Substitutions in a minibinder against a Roadblock/LAMTOR2 protein

The starting design is a 79-residue minibinder that lays two helices across the strands and loops of a Roadblock/LAMTOR2 domain-containing protein from Cardiobacterium. Every structure and binding outcome here comes from calculation, with nothing measured.

Target sequence: MPFVDASPVGQHFMNFSRPLALSLVAREGDLLSFLLVYGFGEYRFTADTARHDCLRDMQAMLDTLAGGGDCAEALFVDDAGQVRLLVQGEGDVLTFACYADGELLPWLQGEAGRKAFTAILRALLA

Starting binder: SLLIDLPDPQDRREYIQFKRDARQASQDNFEEFKHLMAEAAEPSPANEARFQEIWDESQARQEEPRAEARATIAEFRLR

On the first helix, Phe18, Lys19 and Arg23 gather around target Leu104, Ser26 hydrogen-bonds to target Gln109, and Lys34 forms a salt bridge with target Glu111. On the second, Trp55 lies against target Phe13, Tyr38, Gly39, Phe40 and Leu108, while Arg66 and Arg70 pair with target Glu103. Each design is made from the best so far, the baseline, and all substitutions are in the binder.

The first design, Leu2Pro with His35Arg, is predicted to be tolerated. Proline in the N-terminal loop rests on target Leu104 as leucine does, and position 35 on the first helix has no lasting partner either way. With no gain, the start remains the baseline.

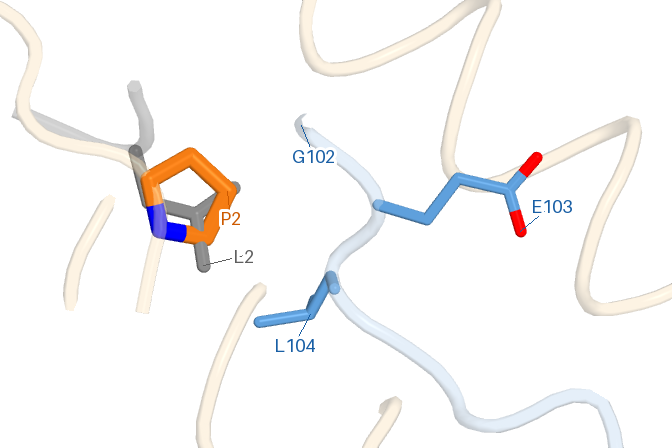
Leu2Pro beside target Gly102, Glu103 and Leu104, with the old side chain gray, the new one orange and target residues blue. Only one of the repeated predictions is pictured each time, with dashes for its possible hydrogen bonds; some don't hold up in repeat predictions, and the text doesn't count them.

Ser1Thr with Trp55Asp is predicted to be severely damaging, and no reliable complex emerges. Ser1 only grazes target Asp101 and Gly102, whereas Trp55 covers a broad, largely nonpolar patch. Putting a small, charged carboxylate there is the likelier cause.

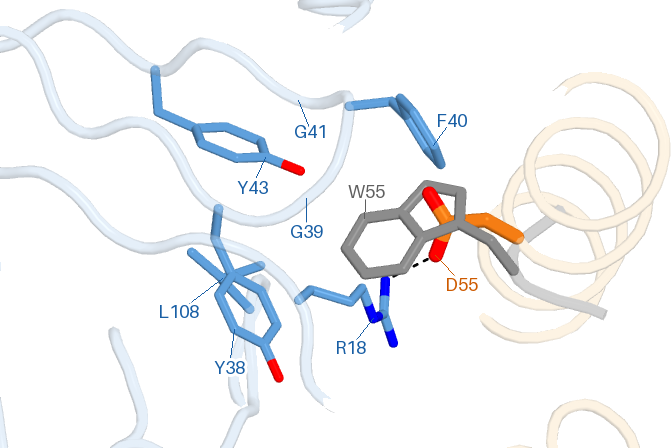
Trp55Asp with target Tyr38, Gly39, Phe40 and Leu108.

Met37Arg with Gln52Arg leaves computed binding about level. On the first helix, position 37 trades packing against target Phe13 for a hydrogen bond to target Tyr38, while on the second, Arg52 still leans on target Phe40. Binder Phe33 and Trp55 also lose target Phe13, so gains and losses may cancel. Neither substitution is kept.

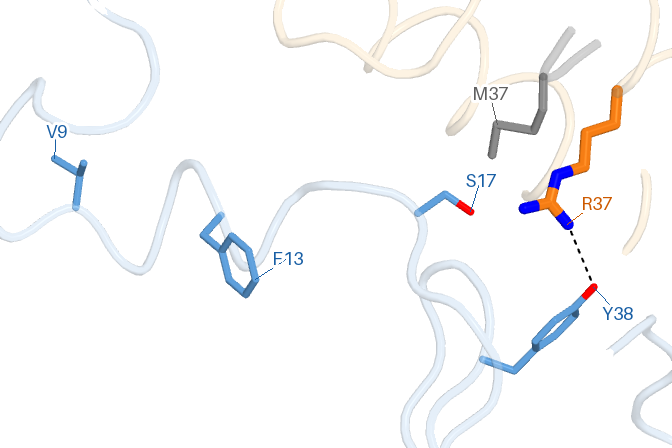
Met37Arg among target Val9, Phe13, Ser17 and Tyr38.

With Pro45Met and Ala69Tyr, predicted affinity falls steeply, and the binder cannot be placed with confidence. Both lie on the second helix, where Pro45 merely brushes target Phe16 but Ala69 sits against target Leu105. A phenol ring may not fit where a methyl does, although losing the proline could also matter.

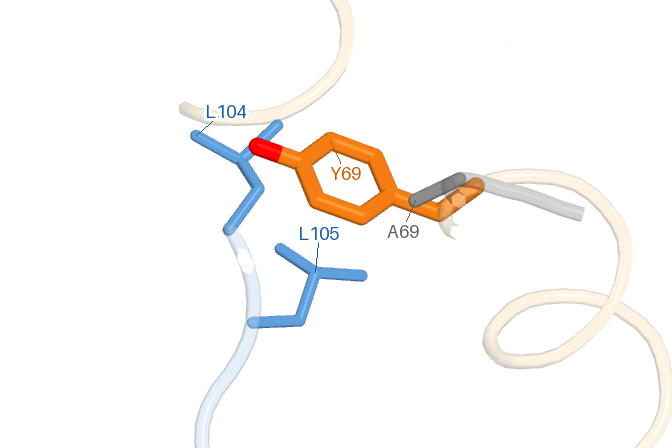
Ala69Tyr laid onto the baseline pose, near target Leu104 and Leu105.

Ser44Tyr with Trp55Ile is strongly disfavored by the calculation, which finds no dependable binding mode. Ser44, in the loop between the helices, hardly reaches target Phe16. Isoleucine keeps position 55 hydrophobic, so together with the aspartate design this suggests that the site needs the breadth of the indole ring.

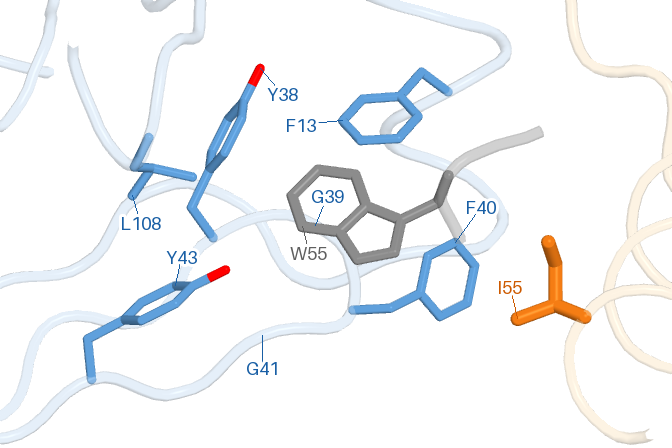
Trp55Ile superimposed on the baseline pose, with target Phe13, Tyr38, Phe40 and Leu108.

Computed binding goes down sharply with Pro43Phe and Arg70His, and the docking becomes uncertain. In the baseline, Pro43 nestles against target His12, Asn15 and Phe16, and Arg70 pairs with target Glu103. Histidine, shorter and mostly neutral, would struggle to keep that salt bridge, and phenylalanine might crowd the loop. Either could be responsible.

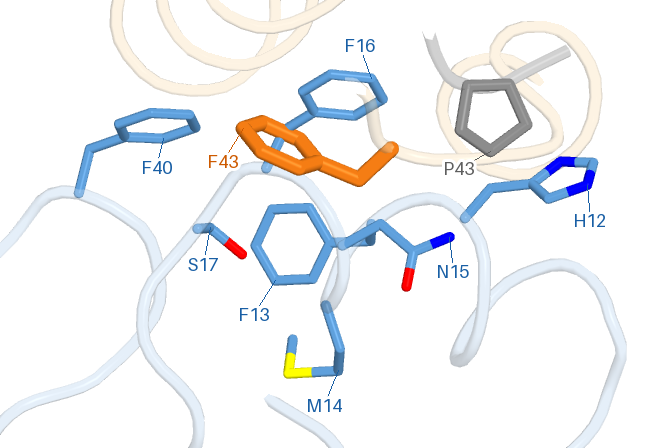
Pro43Phe laid onto the baseline pose, beside target His12, Asn15 and Phe16.

Lys34Phe with Gln52Lys is predicted to diminish binding. Position 34 gives up target Val9 and the salt bridge to target Glu111, meeting target Tyr38 instead. The binder shifts, Lys52 has no stable partner, and Arg23 leaves target Leu104. The lost charge pair may have been holding the first helix in register.

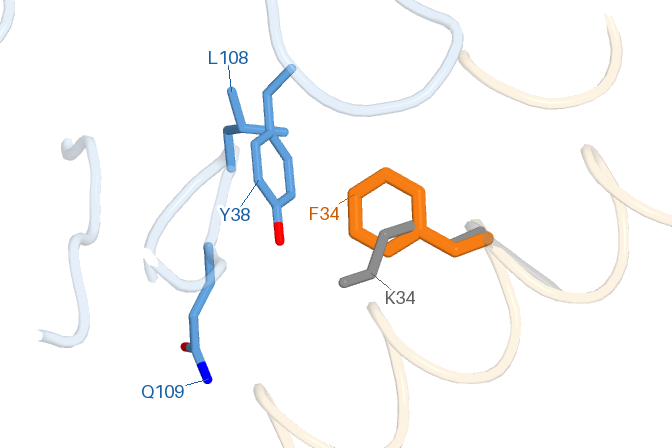
Lys34Phe near target Tyr38, Leu108 and Gln109, with the old binder laid onto the new pose.

His35Arg with Gln52Lys is predicted to boost binding, and both enter the baseline. Arg35 holds nothing on the target, Lys52 lies against target Phe40 as glutamine did, and binder Leu2 picks up target Glu103. Lysine's methylenes and charge can suit an aromatic neighbor, but these small changes do not clearly explain the gain. The result does point to Lys34Phe as the liability in the previous design.

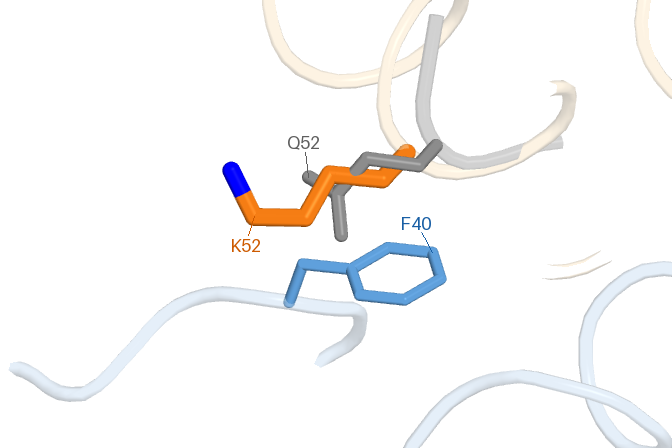
Gln52Lys next to target Phe40.

Predicted affinity hardly moves with Leu2Ala and Gln59Met. Alanine lets go of target Glu103 and Leu104, while methionine on the second helix settles against target Leu108, which glutamine only skims. One contact may offset the other, or both may be minor. The baseline stands.

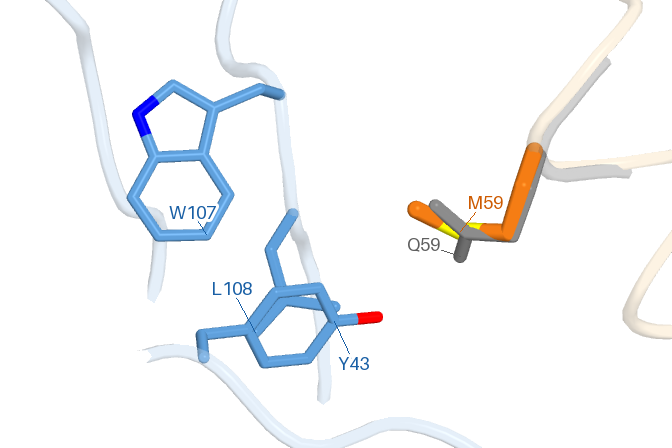
Gln59Met with target Tyr43, Trp107 and Leu108.

Pro43Val with Phe51Lys is predicted to be advantageous, and both are carried forward. Each position gives up target Phe16, but Lys51 on the second helix keeps target Phe40 and adds a hydrogen bond to the backbone of target Asn15. Lysine plausibly suits this spot by offering both a nonpolar stem and a donor at its tip. Meanwhile binder Phe33, Lys34 and Met37 move onto target Met14, a repacking that either substitution could drive.

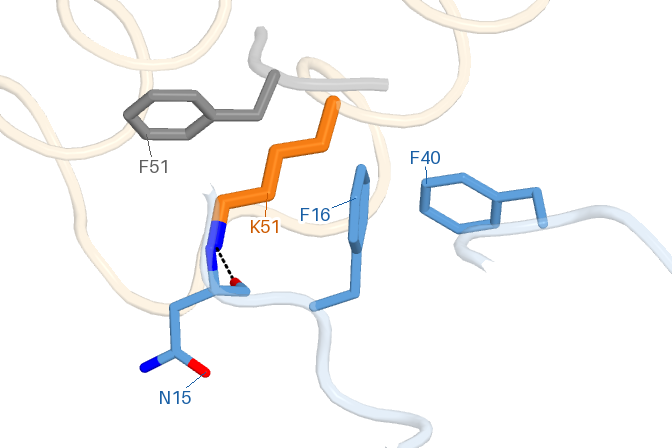
Phe51Lys with target Asn15, Phe16 and Phe40.

Glu42Asp with Gln59Met is neutral in the calculation and is not retained. Shortening loop residue 42 removes only a glancing approach to target Met1 and Pro2, and this time Met59 just grazes target Tyr43. Both positions look peripheral.

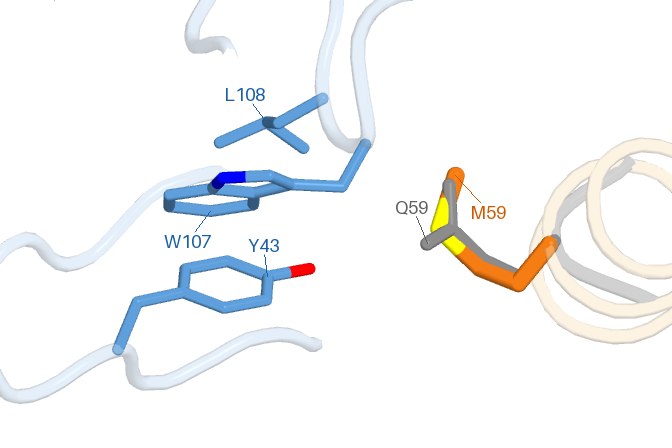
Gln59Met beside target Tyr43, Trp107 and Leu108.

Arg66Tyr with Ala69Leu is predicted to diminish binding greatly. The binder adopts a different pose, in which these positions abandon target Glu103, Leu105 and Trp107. Tyr66 instead meets target Arg18, Gly39 and Phe40, hydrogen-bonding to the backbone of the last, and Leu69 finds target Phe16. Removing a charge pair while adding bulk probably spoils the original fit.

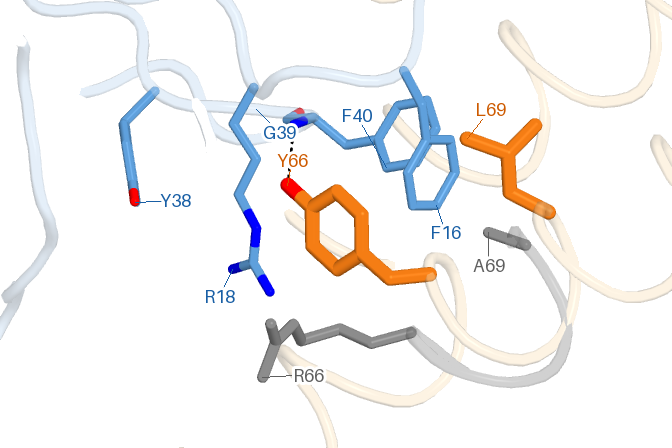
Arg66Tyr and Ala69Leu near target Phe16, Arg18 and Phe40, with the old binder laid onto the new pose.

Ala22Tyr with Met37Ile is disfavored by the calculation. Locally little changes: Tyr22 on the first helix skims target Leu104 and Leu105 as alanine does, and Ile37 keeps target Met14 and Phe16. But binder Arg66 exchanges its salt bridge and its contact with target Trp107 for a hydrogen bond to the backbone of target Pro106, and Ala69 loses target Leu105. The larger ring may disturb this target loop indirectly.

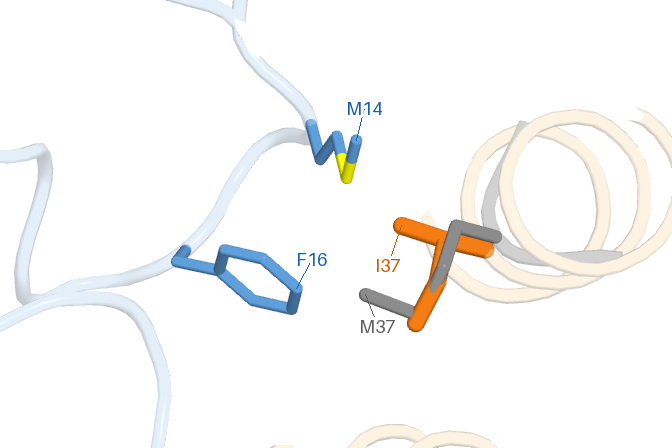
Met37Ile against target Met14 and Phe16.

Ser26Val with Val43Pro is predicted to be tolerated, leaving the baseline in place. Valine cannot hydrogen-bond to target Gln109 through its side chain, but it contacts target Leu105 and Pro106. With proline back in the loop, the backbone of binder Ala41 bonds to target Asn15. The serine's hydrogen bond seems replaceable, at least in this pairing.

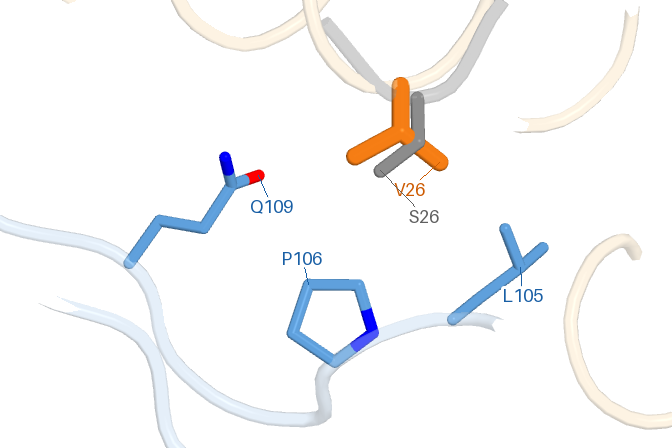
Ser26Val with target Leu105, Pro106 and Gln109.

With Glu48Thr and Lys51Thr, computed binding goes down a long way, and no trustworthy pose remains. In the baseline, Glu48 hydrogen-bonds to target Ser17, and Lys51 reaches target Asn15 and Phe40. Threonine is probably too short for these jobs, and its branching may also unsettle the second helix.

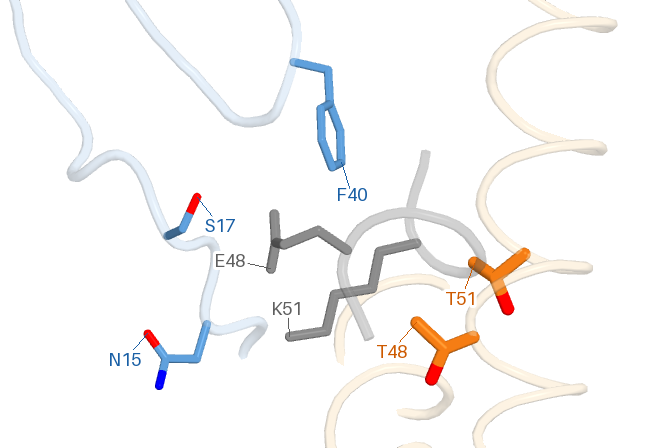
Lys51Thr and Glu48Thr overlaid on the baseline pose, near target Asn15, Ser17 and Phe40.

Predicted affinity falls with Ala22Trp and Ser26Val. Trp22 presses on target Leu104 and Leu105, and Val26 again swaps its hydrogen bond for nonpolar contact. Yet binder Arg23 loses target Leu104, and Arg66 loses both its salt bridge and target Trp107. Since Val26 is tolerated earlier and the Tyr22 design disturbs Arg66 similarly, bulk at position 22 is the likelier problem.

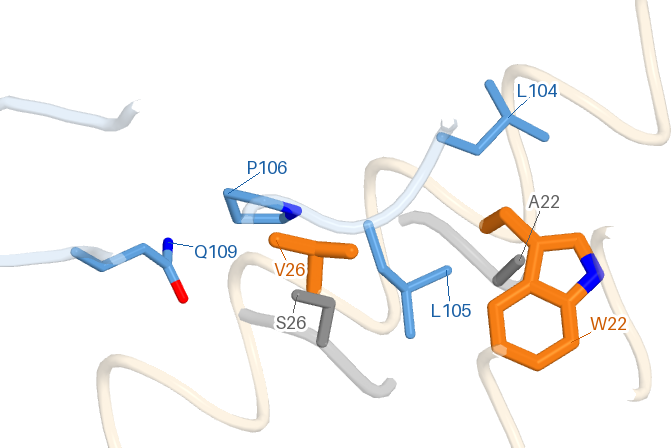
Ser26Val and Ala22Trp with target Leu104, Leu105, Pro106 and Gln109.

Computed binding goes up with Val43Pro and Pro65Leu, and both join the baseline. Pro43 only brushes target Asn15, and position 65 stays at the fringe of target Leu105, so direct contacts explain little. Elsewhere binder Gln62 gains a hydrogen bond to the backbone of target Pro106 and Ser26 meets target Leu105, while Glu48 releases target Ser17. Removing a proline from within the second helix may let it sit better, though no design isolates that change.

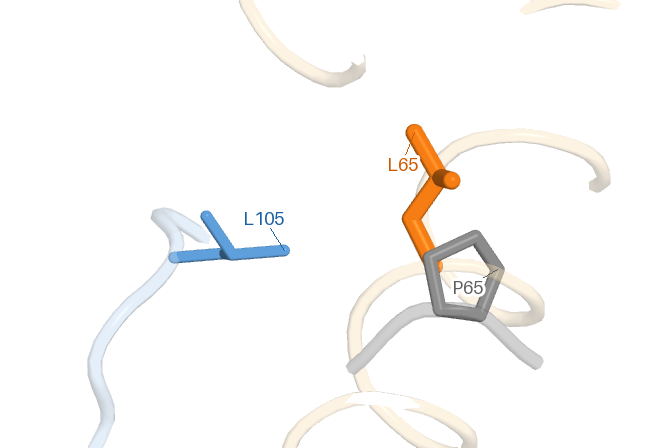
Pro65Leu beside target Leu105.

Arg66Phe with Ala69Tyr is predicted to be highly damaging, leaving the binder without a well-defined placement. Phenylalanine cannot replace the arginine's charge pair with target Glu103, and tyrosine again puts a large ring where alanine fits against target Leu105. Both may contribute.

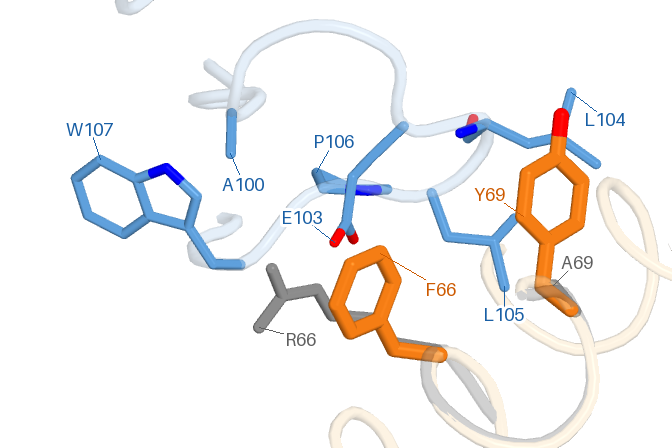
Arg66Phe and Ala69Tyr laid onto the baseline pose, with target Glu103, Leu105 and Trp107.

Leu3Asn with Arg23Leu leaves predicted affinity essentially unchanged, and neither is kept. Loop position 3 has no persistent contact in either form, and Leu23 lies against target Leu104 as arginine does. That contact apparently needs only an aliphatic surface.

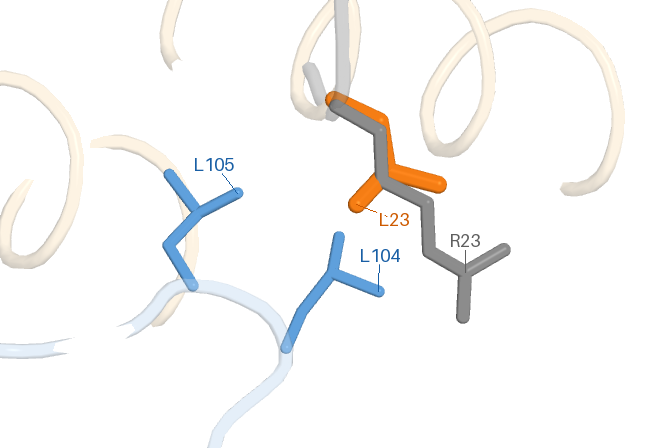
Arg23Leu near target Leu104 and Leu105.

The best design overall is therefore the one made with Val43Pro and Pro65Leu. It differs from the start by His35Arg, Phe51Lys, Gln52Lys and Pro65Leu, position 43 having returned to proline. Its interface is confidently modelled, and its predicted binding is far better than that of the start.

Final binder: SLLIDLPDPQDRREYIQFKRDARQASQDNFEEFKRLMAEAAEPSPANEARKKEIWDESQARQEELRAEARATIAEFRLR

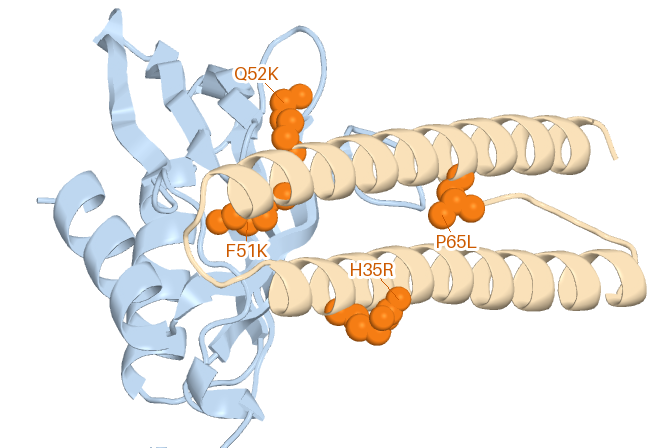
The whole final complex, with the target pale blue, the binder pale orange and side chains that differ from the start as orange spheres.

For this target, the predictions favor a broad aromatic at binder position 55, where tryptophan covers target Phe16, Tyr38, Gly39, Phe40 and Leu108. They also favor long cationic side chains opposite the glutamates, with Arg66 and Arg70 at target Glu103 and Lys34 at target Glu111. Lysines at 51 and 52 suit target Phe40, the former also reaching the backbone of target Asn15. The first helix supplies nonpolar surface, through positions 18, 19 and 23 around target Leu104, Phe30 across the strands, and Phe33 and Met37 on target Met14.

Because the substitutions come in pairs, preferences at single positions remain inferences. With that caution, the calculations favor keeping alanine at 22 and 69 beside target Leu105, and a helix-forming residue such as leucine at 65. They argue against shrinking Trp55, removing the salt bridges, putting short branched residues at 48 and 51 together, or crowding the target's Glu103 to Pro106 loop with bulky rings.